A phenylalanine on a strand of the bacterial citrate lyase acyl carrier protein lay against four side chains of a designed nanobody, two from CDR1 and two from CDR3. All the structures and effects described here came from computation, and none was confirmed by experiment.

Target sequence: MKIAHPAFAGTLESSDLQVRIEPNNDGGIELVLDSTVEQQFGHAIRQVVLHTLDAMQVRDALVTIEDKGALDCVIRARVQAAVMRACDVQNIEWSQLS

Starting nanobody: EVQLVESGGGLVQPGGSLRLSCAASDYTEDFELMGWYRQAPGKGREFVAAIFRKGKETYADSVKGRFTISRDNSKNTVYLQMNSLRAEDTAVYYCAAETSSLDGGYYWGQGTQVTVSS

Structure prediction before any mutation:
Amino acid sequence: MKIAHPAFAGTLESSDLQVRIEPNNDGGIELVLDSTVEQQFGHAIRQVVLHTLDAMQVRDALVTIEDKGALDCVIRARVQAAVMRACDVQNIEWSQLS
Amino acid sequence: EVQLVESGGGLVQPGGSLRLSCAASDYTEDFELMGWYRQAPGKGREFVAAIFRKGKETYADSVKGRFTISRDNSKNTVYLQMNSLRAEDTAVYYCAAETSSLDGGYYWGQGTQVTVSS
């Protein structure tokens, strides 16, 4: 999947995370993590995020995460939602509106 | 319902400048991401620039260094300063905003025409 524009998913509530995703003009995946549990779980969080991106076939993205202690399933869901939203703007058929 | 209203488009010579504005008419929504897209005649819509609530800016390669996006969160307003305009920048420019909710509410303006012509 190609990241065509910035998007986000999630919230900064307790046990949630906000995922921001942007095109990466330099290529590859760049992941910035700010987590309240980073010292204990930072490596595991990064692995879940990177695995989810790979499973969705995302090759190039800048991903910024603010985590407030989300479970792995929440992390996967928010990453998936952000990716889907970042790919969808091209689906609007402007010829139908004019 | 939220409406986004663009303004500031017009006719300008190459090398000139324009400043676009987009204001939400009803600001009960909280927008995490606001931005600009453009569509030239006969082409698909393309991303131009966007800015997150906390100020992180993202630009398409074709406009980086020439365009500057900014926002005023107290007014739910986003701005696009367009400098060093070129003929290929000619398009209808659309404001877009995305809510902070997980349902991913997308809002689009009606567009403002920018024409760069010598």

With each chain numbered sequentially rather than by an antibody scheme, that phenylalanine was target F8. Nearby were target H5 and P6 in a loop, and R20 and E22 on a strand, while target W94 met the nanobody's framework. Each mutant was made from, and compared with, the best design up to that point, called the parent. All swaps were in the binder.

## Mutant 1: position 32

The swap was E to T at position 32 in CDR1, where glutamate rested against target F8. Set against the parent, the mutant was predicted to be far worse. It could not be placed reliably on the target, so its contacts were unknown. A short, branched threonine may have lacked the reach to cover the ring.

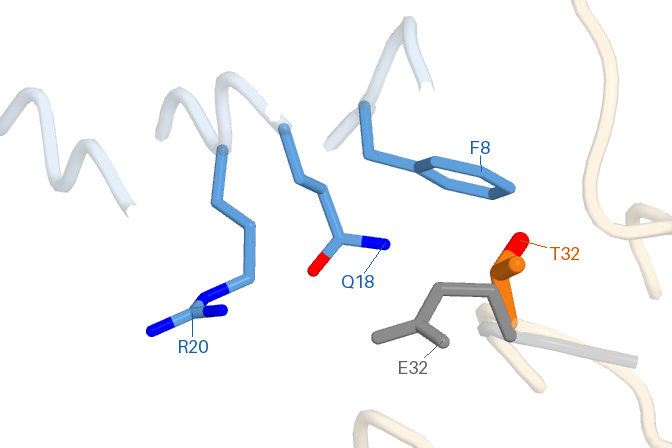
E to T at position 32, laid onto the parent's pose, with the old side chain gray, the new one orange and target F8, Q18 and R20 blue. The close-ups each come from a single predicted structure, whose polar contacts are dashed; the text follows the consensus of the predictions, so the two can differ.

## Mutant 2: positions 52 and 58

Two CDR2 swaps came together, F to W at position 52 and T to N at position 58. F52 had touched target P6, R20 and E22, while T58 had touched P6 and hydrogen-bonded to E22. Once both were made, the predicted interaction was strengthened, and this mutant became the parent.

W52 kept the old contacts and added target F8. N58 retained its predecessor's contacts and also packed against target E22, and binder Y106 met target I92. The larger indole plausibly covered more of the site, though this comparison could not apportion the credit.

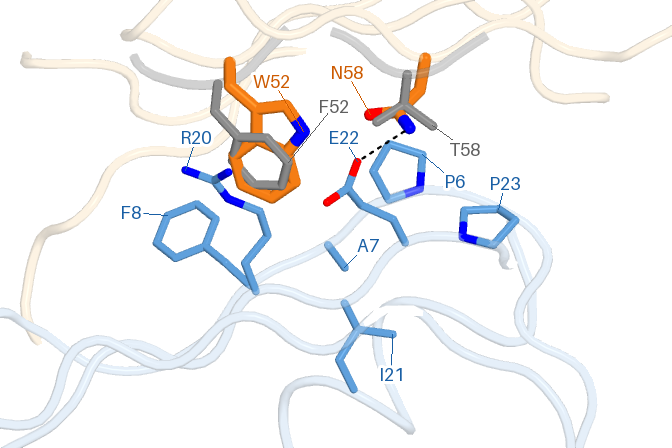
F to W at position 52 and T to N at position 58, with target P6, F8, R20 and E22.

## Mutant 3: position 58

N to Y at position 58 replaced the asparagine that lay against target P6 and hydrogen-bonded to E22. This variant was dropped, being predicted to bind far worse. No dependable binding arrangement emerged, and the bulky phenol may have been difficult to accommodate.

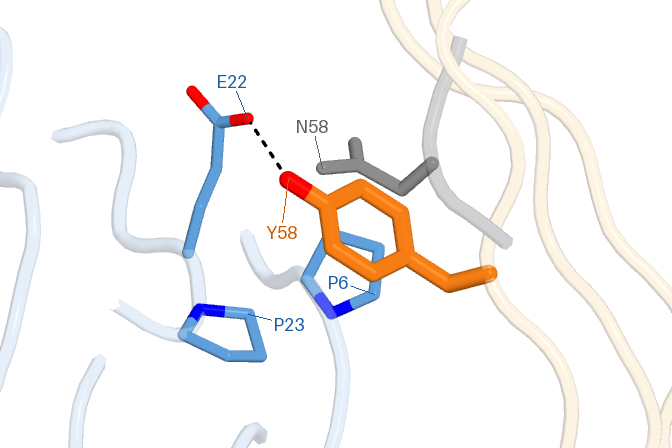
N to Y at position 58, with target P6, E22 and P23.

## Mutant 4: position 102

In CDR3, L to F at position 102 changed a leucine that touched target T11. Mutant and parent came out about equivalent in the prediction, and the parent was retained. F102 made no consistent contact, which suggested that the leucine's touch had contributed little.

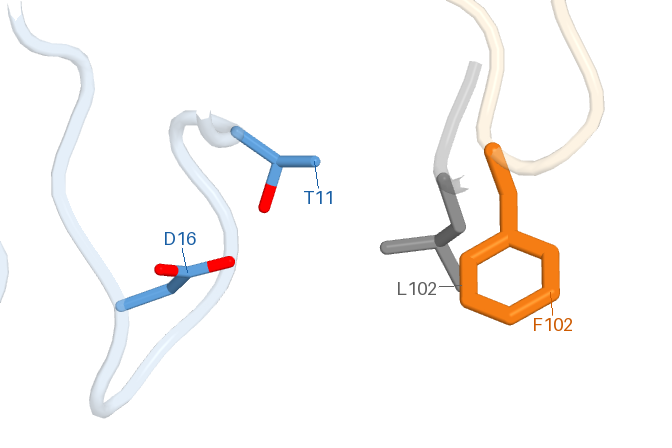
L to F at position 102, with target T11 and D16.

## Mutant 5: position 98

E to V at position 98 replaced a CDR3 glutamate lying against target F8. With valine in place, the modelled interaction was weakened, and the swap was set aside. V98 still touched F8, and binder Y106 gained a backbone hydrogen bond with target S95, so the contacts did not explain the loss. Branching next to the backbone may have fitted poorly here.

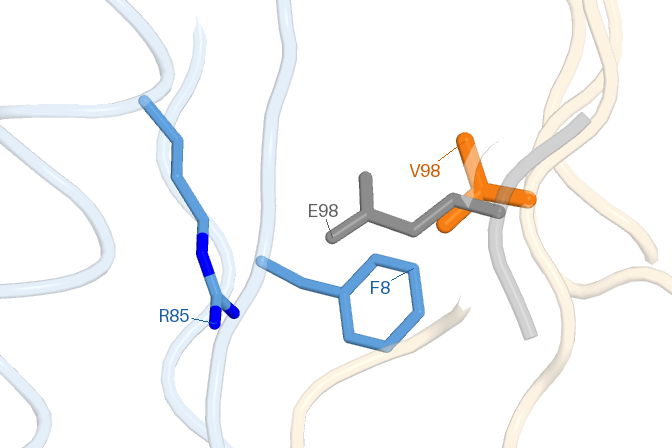
E to V at position 98, with target F8 and R85.

## Mutant 6: position 58

N to F at position 58 removed the amide that bonded to target E22 beside P6. The variant was discarded, with weaker binding predicted. F58 lay against target P6, E22 and P23 but could not supply the hydrogen bond.

Elsewhere, binder W52 gained a bond to target E22 and binder Y106 reached target R85, while binder D61 lost its bond to target N25. The extra packing apparently did not compensate for the loss of a compact polar group.

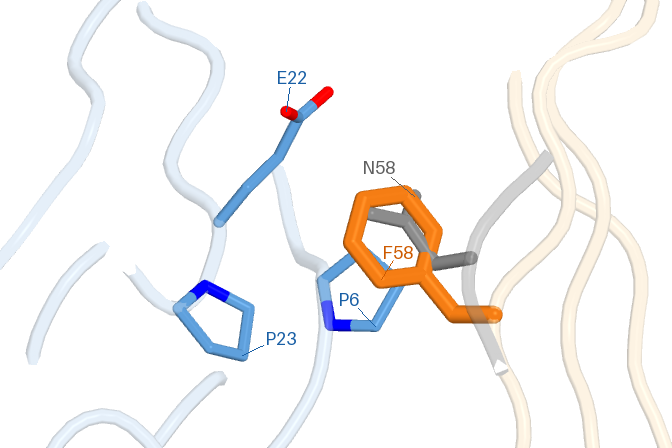
N to F at position 58, with target P6, E22 and P23.

## Mutant 7: position 33

L to Q at position 33 altered the CDR1 leucine that spanned target P6 and F8. Relative to the parent, the computed result was much worse, and leucine stayed. The complex had no trustworthy pose. A polar amide was probably a poor partner for two nonpolar rings.

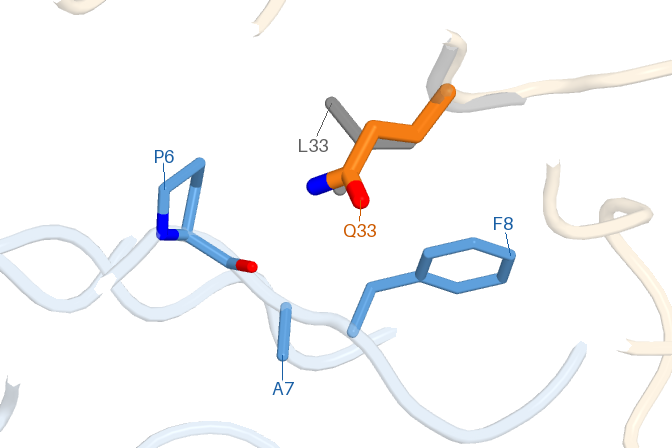
L to Q at position 33, laid onto the parent's pose, with target P6, A7 and F8.

## Mutant 8: positions 32 and 98

E to W at position 32 was paired with E to F at position 98. Both glutamates touched target F8, and in this parent E32 also formed a salt bridge with target R20. After both swaps, the predicted interaction was roughly preserved, and neither was carried forward.

Both aromatics met F8, W32 also reached target L12 and Q18, and binder Y106 touched target R85. Broader packing may have offset the lost salt bridge, but the individual effects could not be separated.

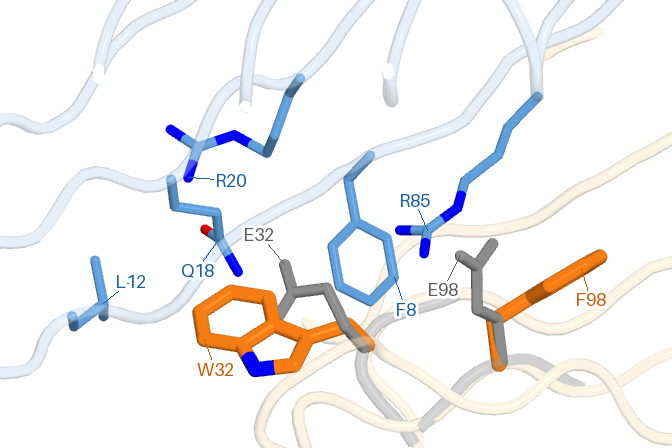
E to W at position 32 and E to F at position 98, with target F8, L12, Q18, R20 and R85.

## Mutant 9: position 58

N to S at position 58 shortened the side chain resting on target P6 and E22. This variant was rejected, as it was expected to bind less well. Serine kept the hydrogen bond to E22 but lost the packing on both residues, implying that the bond alone was insufficient.

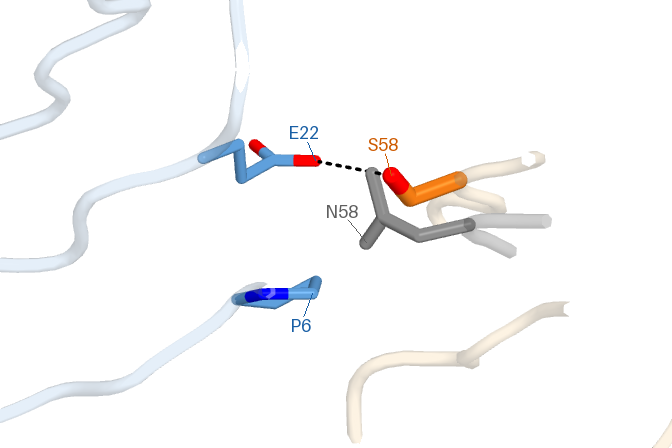
N to S at position 58, with target P6 and E22.

## Mutant 10: position 50

A to W at position 50 enlarged a CDR2 residue whose methyl group touched target P6. Compared with the parent, the mutant fared far worse in the prediction and was not kept. Its placement on the target was uncertain, most likely because an indole could not fit where a methyl had sat.

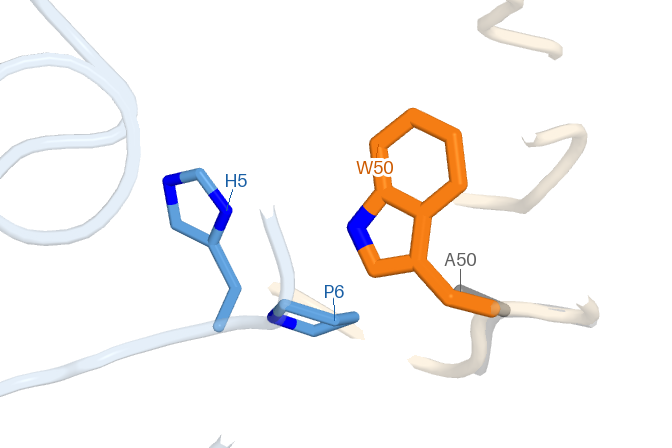
A to W at position 50, laid onto the parent's pose, with target H5 and P6.

## Mutant 11: position 98

E to Q at position 98 exchanged the carboxylate beside target F8 for an amide. Once it was made, the computed interaction grew stronger, and the mutant became the parent.

Q98 touched target A7 as well as F8 and hydrogen-bonded to the F8 backbone. Binder D103 gained a salt bridge with target R78 and binder Y106 met target R85, although binder D61 lost its bond to target N25. A neutral side chain of the same length probably settled against the strand more easily, since a charge is costly to remove from water.

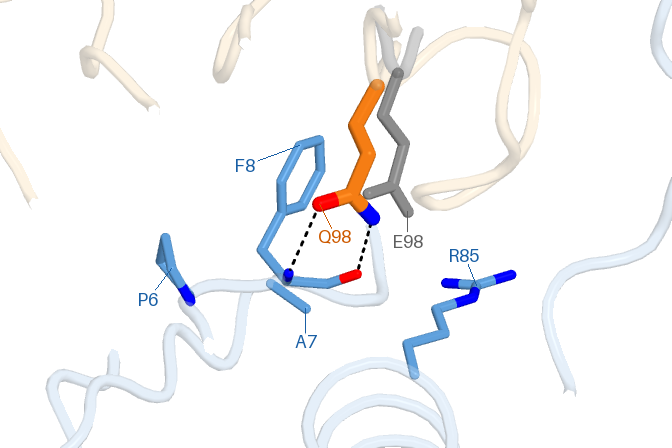
E to Q at position 98, with target P6, A7, F8 and R85.

## Mutant 12: position 98

Q to I at position 98 replaced the glutamine that touched target A7 and F8 and bonded to the latter's backbone. The variant was dropped, with far poorer binding predicted. I98 kept only the F8 packing, and the nanobody shifted, losing the salt bridge to target R78 while picking up contacts with target W94, F8 and T11. Like valine, isoleucine branches at the beta carbon, which strengthened the suspicion that this shape fitted badly.

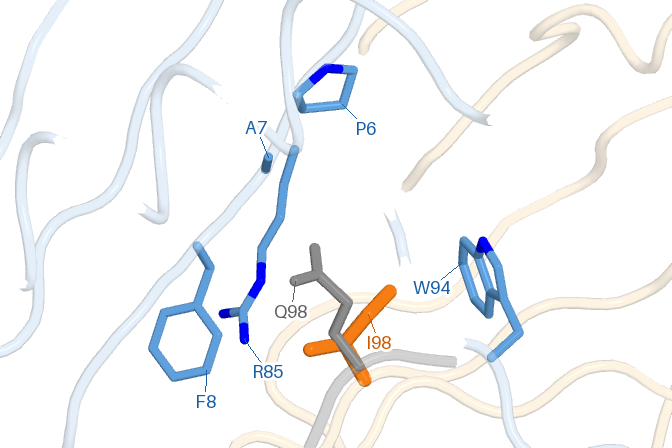
Q to I at position 98, with target A7, F8, R85 and W94.

## Mutant 13: position 98

Q to L at position 98 again removed the amide bonded to the backbone of target F8. Against the parent, the predicted result was about equal, and glutamine was retained. Leucine, which branches one carbon farther out, touched both target A7 and F8 without the hydrogen bond. A neutral side chain that reached both residues thus seemed to matter more than the bond itself.

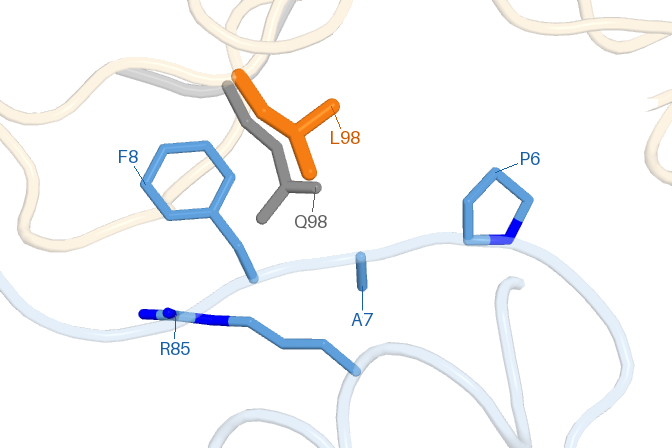
Q to L at position 98, with target P6, A7, F8 and R85.

## Mutant 14: positions 33 and 98

L to M at position 33 accompanied Q to Y at position 98. L33 had covered target P6, A7 and F8, and Q98 had engaged the last two. With both in place, the modelled interaction was severely undermined, and the parent stood.

M33 touched only F8, while Y98 touched target F8 and A9 and bonded to the G10 backbone. The nanobody moved, gaining hydrogen bonds to the target backbone but losing the salt bridge to target R78 and the hold of binder Y37 on target H5. The displacement probably cost more than it returned, though neither swap could be blamed alone.

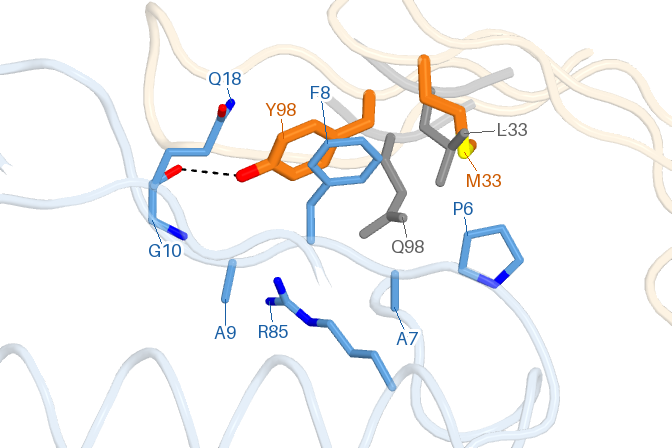
L to M at position 33 and Q to Y at position 98, with target P6 through G10.

## Mutant 15: position 50

A to L at position 50 put a larger aliphatic group where alanine met target P6. This variant was discarded, being predicted to bind much more weakly. L50 still touched P6, and binder W108 gained contact with target W94, so the contacts offered no explanation. Taken with the tryptophan result, crowding was a reasonable inference.

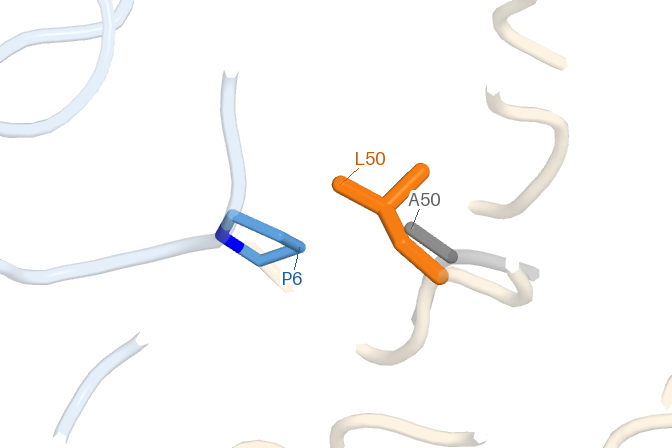
A to L at position 50, with target P6.

## Mutant 16: position 100

S to L at position 100 changed a CDR3 serine that only grazed target F8, G10, T11 and Q18. Beside the parent, the mutant was computed to be roughly equivalent, and serine stayed. L100 packed against F8 and binder D103 against target T11, but this extra contact apparently added little.

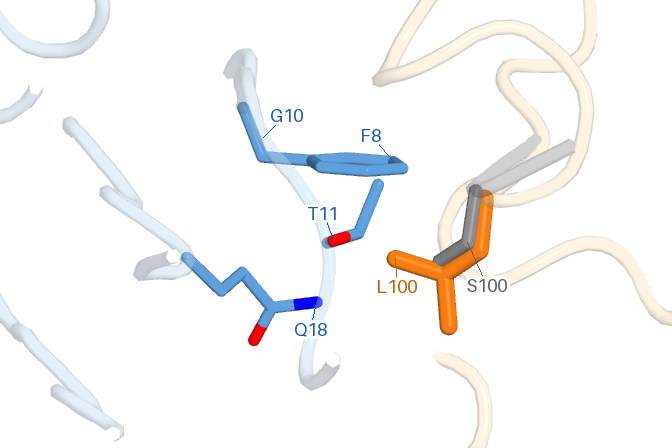
S to L at position 100, with target F8, G10, T11 and Q18.

## Mutant 17: position 52

W to F at position 52 restored the original ring where tryptophan spanned target P6, F8, R20 and E22. Once it was made, the predicted interaction was greatly weakened, so tryptophan remained.

F52 no longer reached F8. Binder K56, D103 and Y106 also lost contacts, although binder K54 gained a salt bridge with target E66 and binder D61 bonded to target N25 again. This single swap isolated the value of W52 in this parent, which probably lay in bridging to F8.

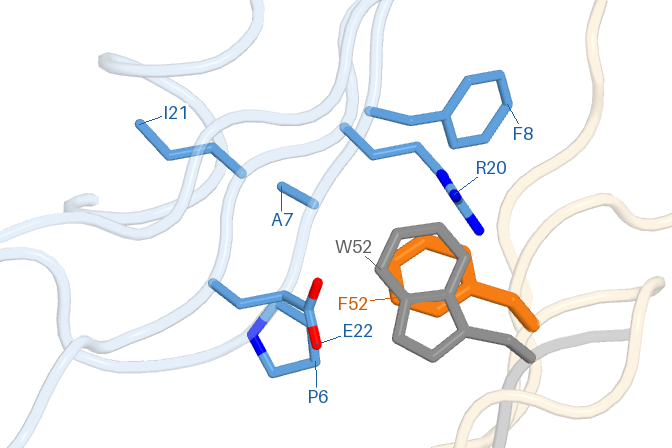
W to F at position 52, with target P6, F8, R20 and E22.

## Mutant 18: position 33

L to S at position 33 trimmed the side chain covering target P6, A7 and F8. The variant was rejected, with far weaker binding expected. Serine held no lasting contact, although binder W52 now touched target A7. As with glutamine, the likely cost was the loss of nonpolar cover.

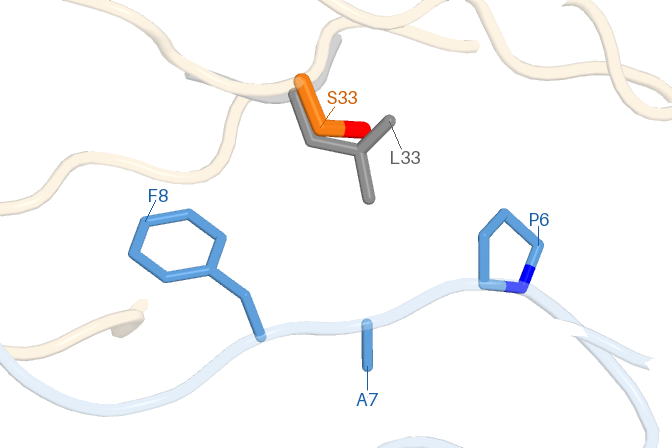
L to S at position 33, with target P6, A7 and F8.

## Mutant 19: position 53

R to E at position 53 reversed the charge of a CDR2 residue that had no regular contact with the target. Set against the parent, the mutant was predicted to be better, and it was kept. E53 formed a salt bridge with target R20, binder W52 gained a hydrogen bond to target E22, and binder W108 met target W94. The swap plausibly turned repulsion between two arginines into attraction.

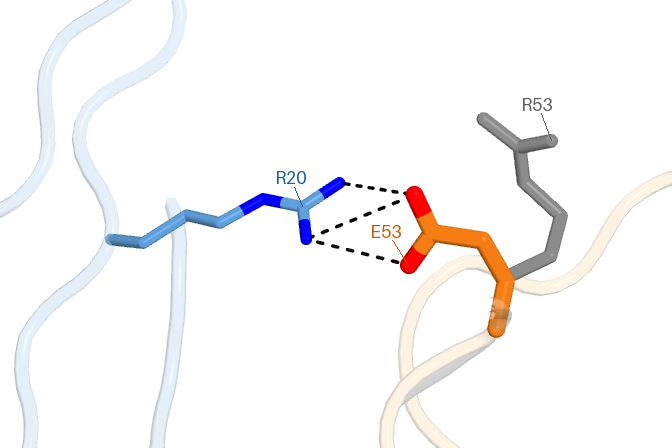
R to E at position 53, with target R20.

## The resulting design

The best design overall carried W52, E53, N58 and Q98. It was predicted to bind far better than the starting nanobody, and its interface was modelled with confidence.

Final sequence: EVQLVESGGGLVQPGGSLRLSCAASDYTEDFELMGWYRQAPGKGREFVAAIWEKGKENYADSVKGRFTISRDNSKNTVYLQMNSLRAEDTAVYYCAAQTSSLDGGYYWGQGTQVTVSS

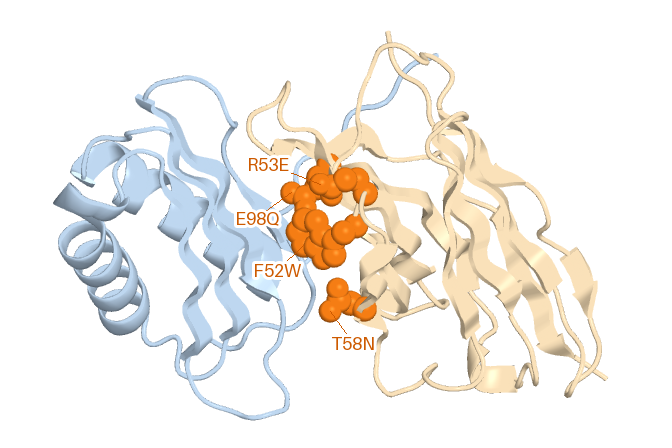
The whole final complex, with the target pale blue, the binder pale orange and the side chains that differ from the start as orange spheres.

The predictions favored a close fit over target P6, A7 and F8. In the binder, that meant a nonpolar leucine at 33, a small alanine at 50, a broad tryptophan at 52, and a neutral glutamine or leucine at 98. Around this core they favored a compact, polar asparagine at 58 and complementary charges, with binder E53 facing target R20, K56 facing target E22, and D103 facing target R78. Framework Y37, R45, F47 and W108 together covered target H5, V89 and W94, but were never varied.

The predictions disfavored threonine at 32, polar residues at 33, bulk at 50, a smaller ring at 52, aromatics or serine at 58, and beta branching at 98. Larger hydrophobic groups at 100 and 102 brought no predicted gain, suggesting that this target rewarded shape and charge at particular positions more than added nonpolar surface.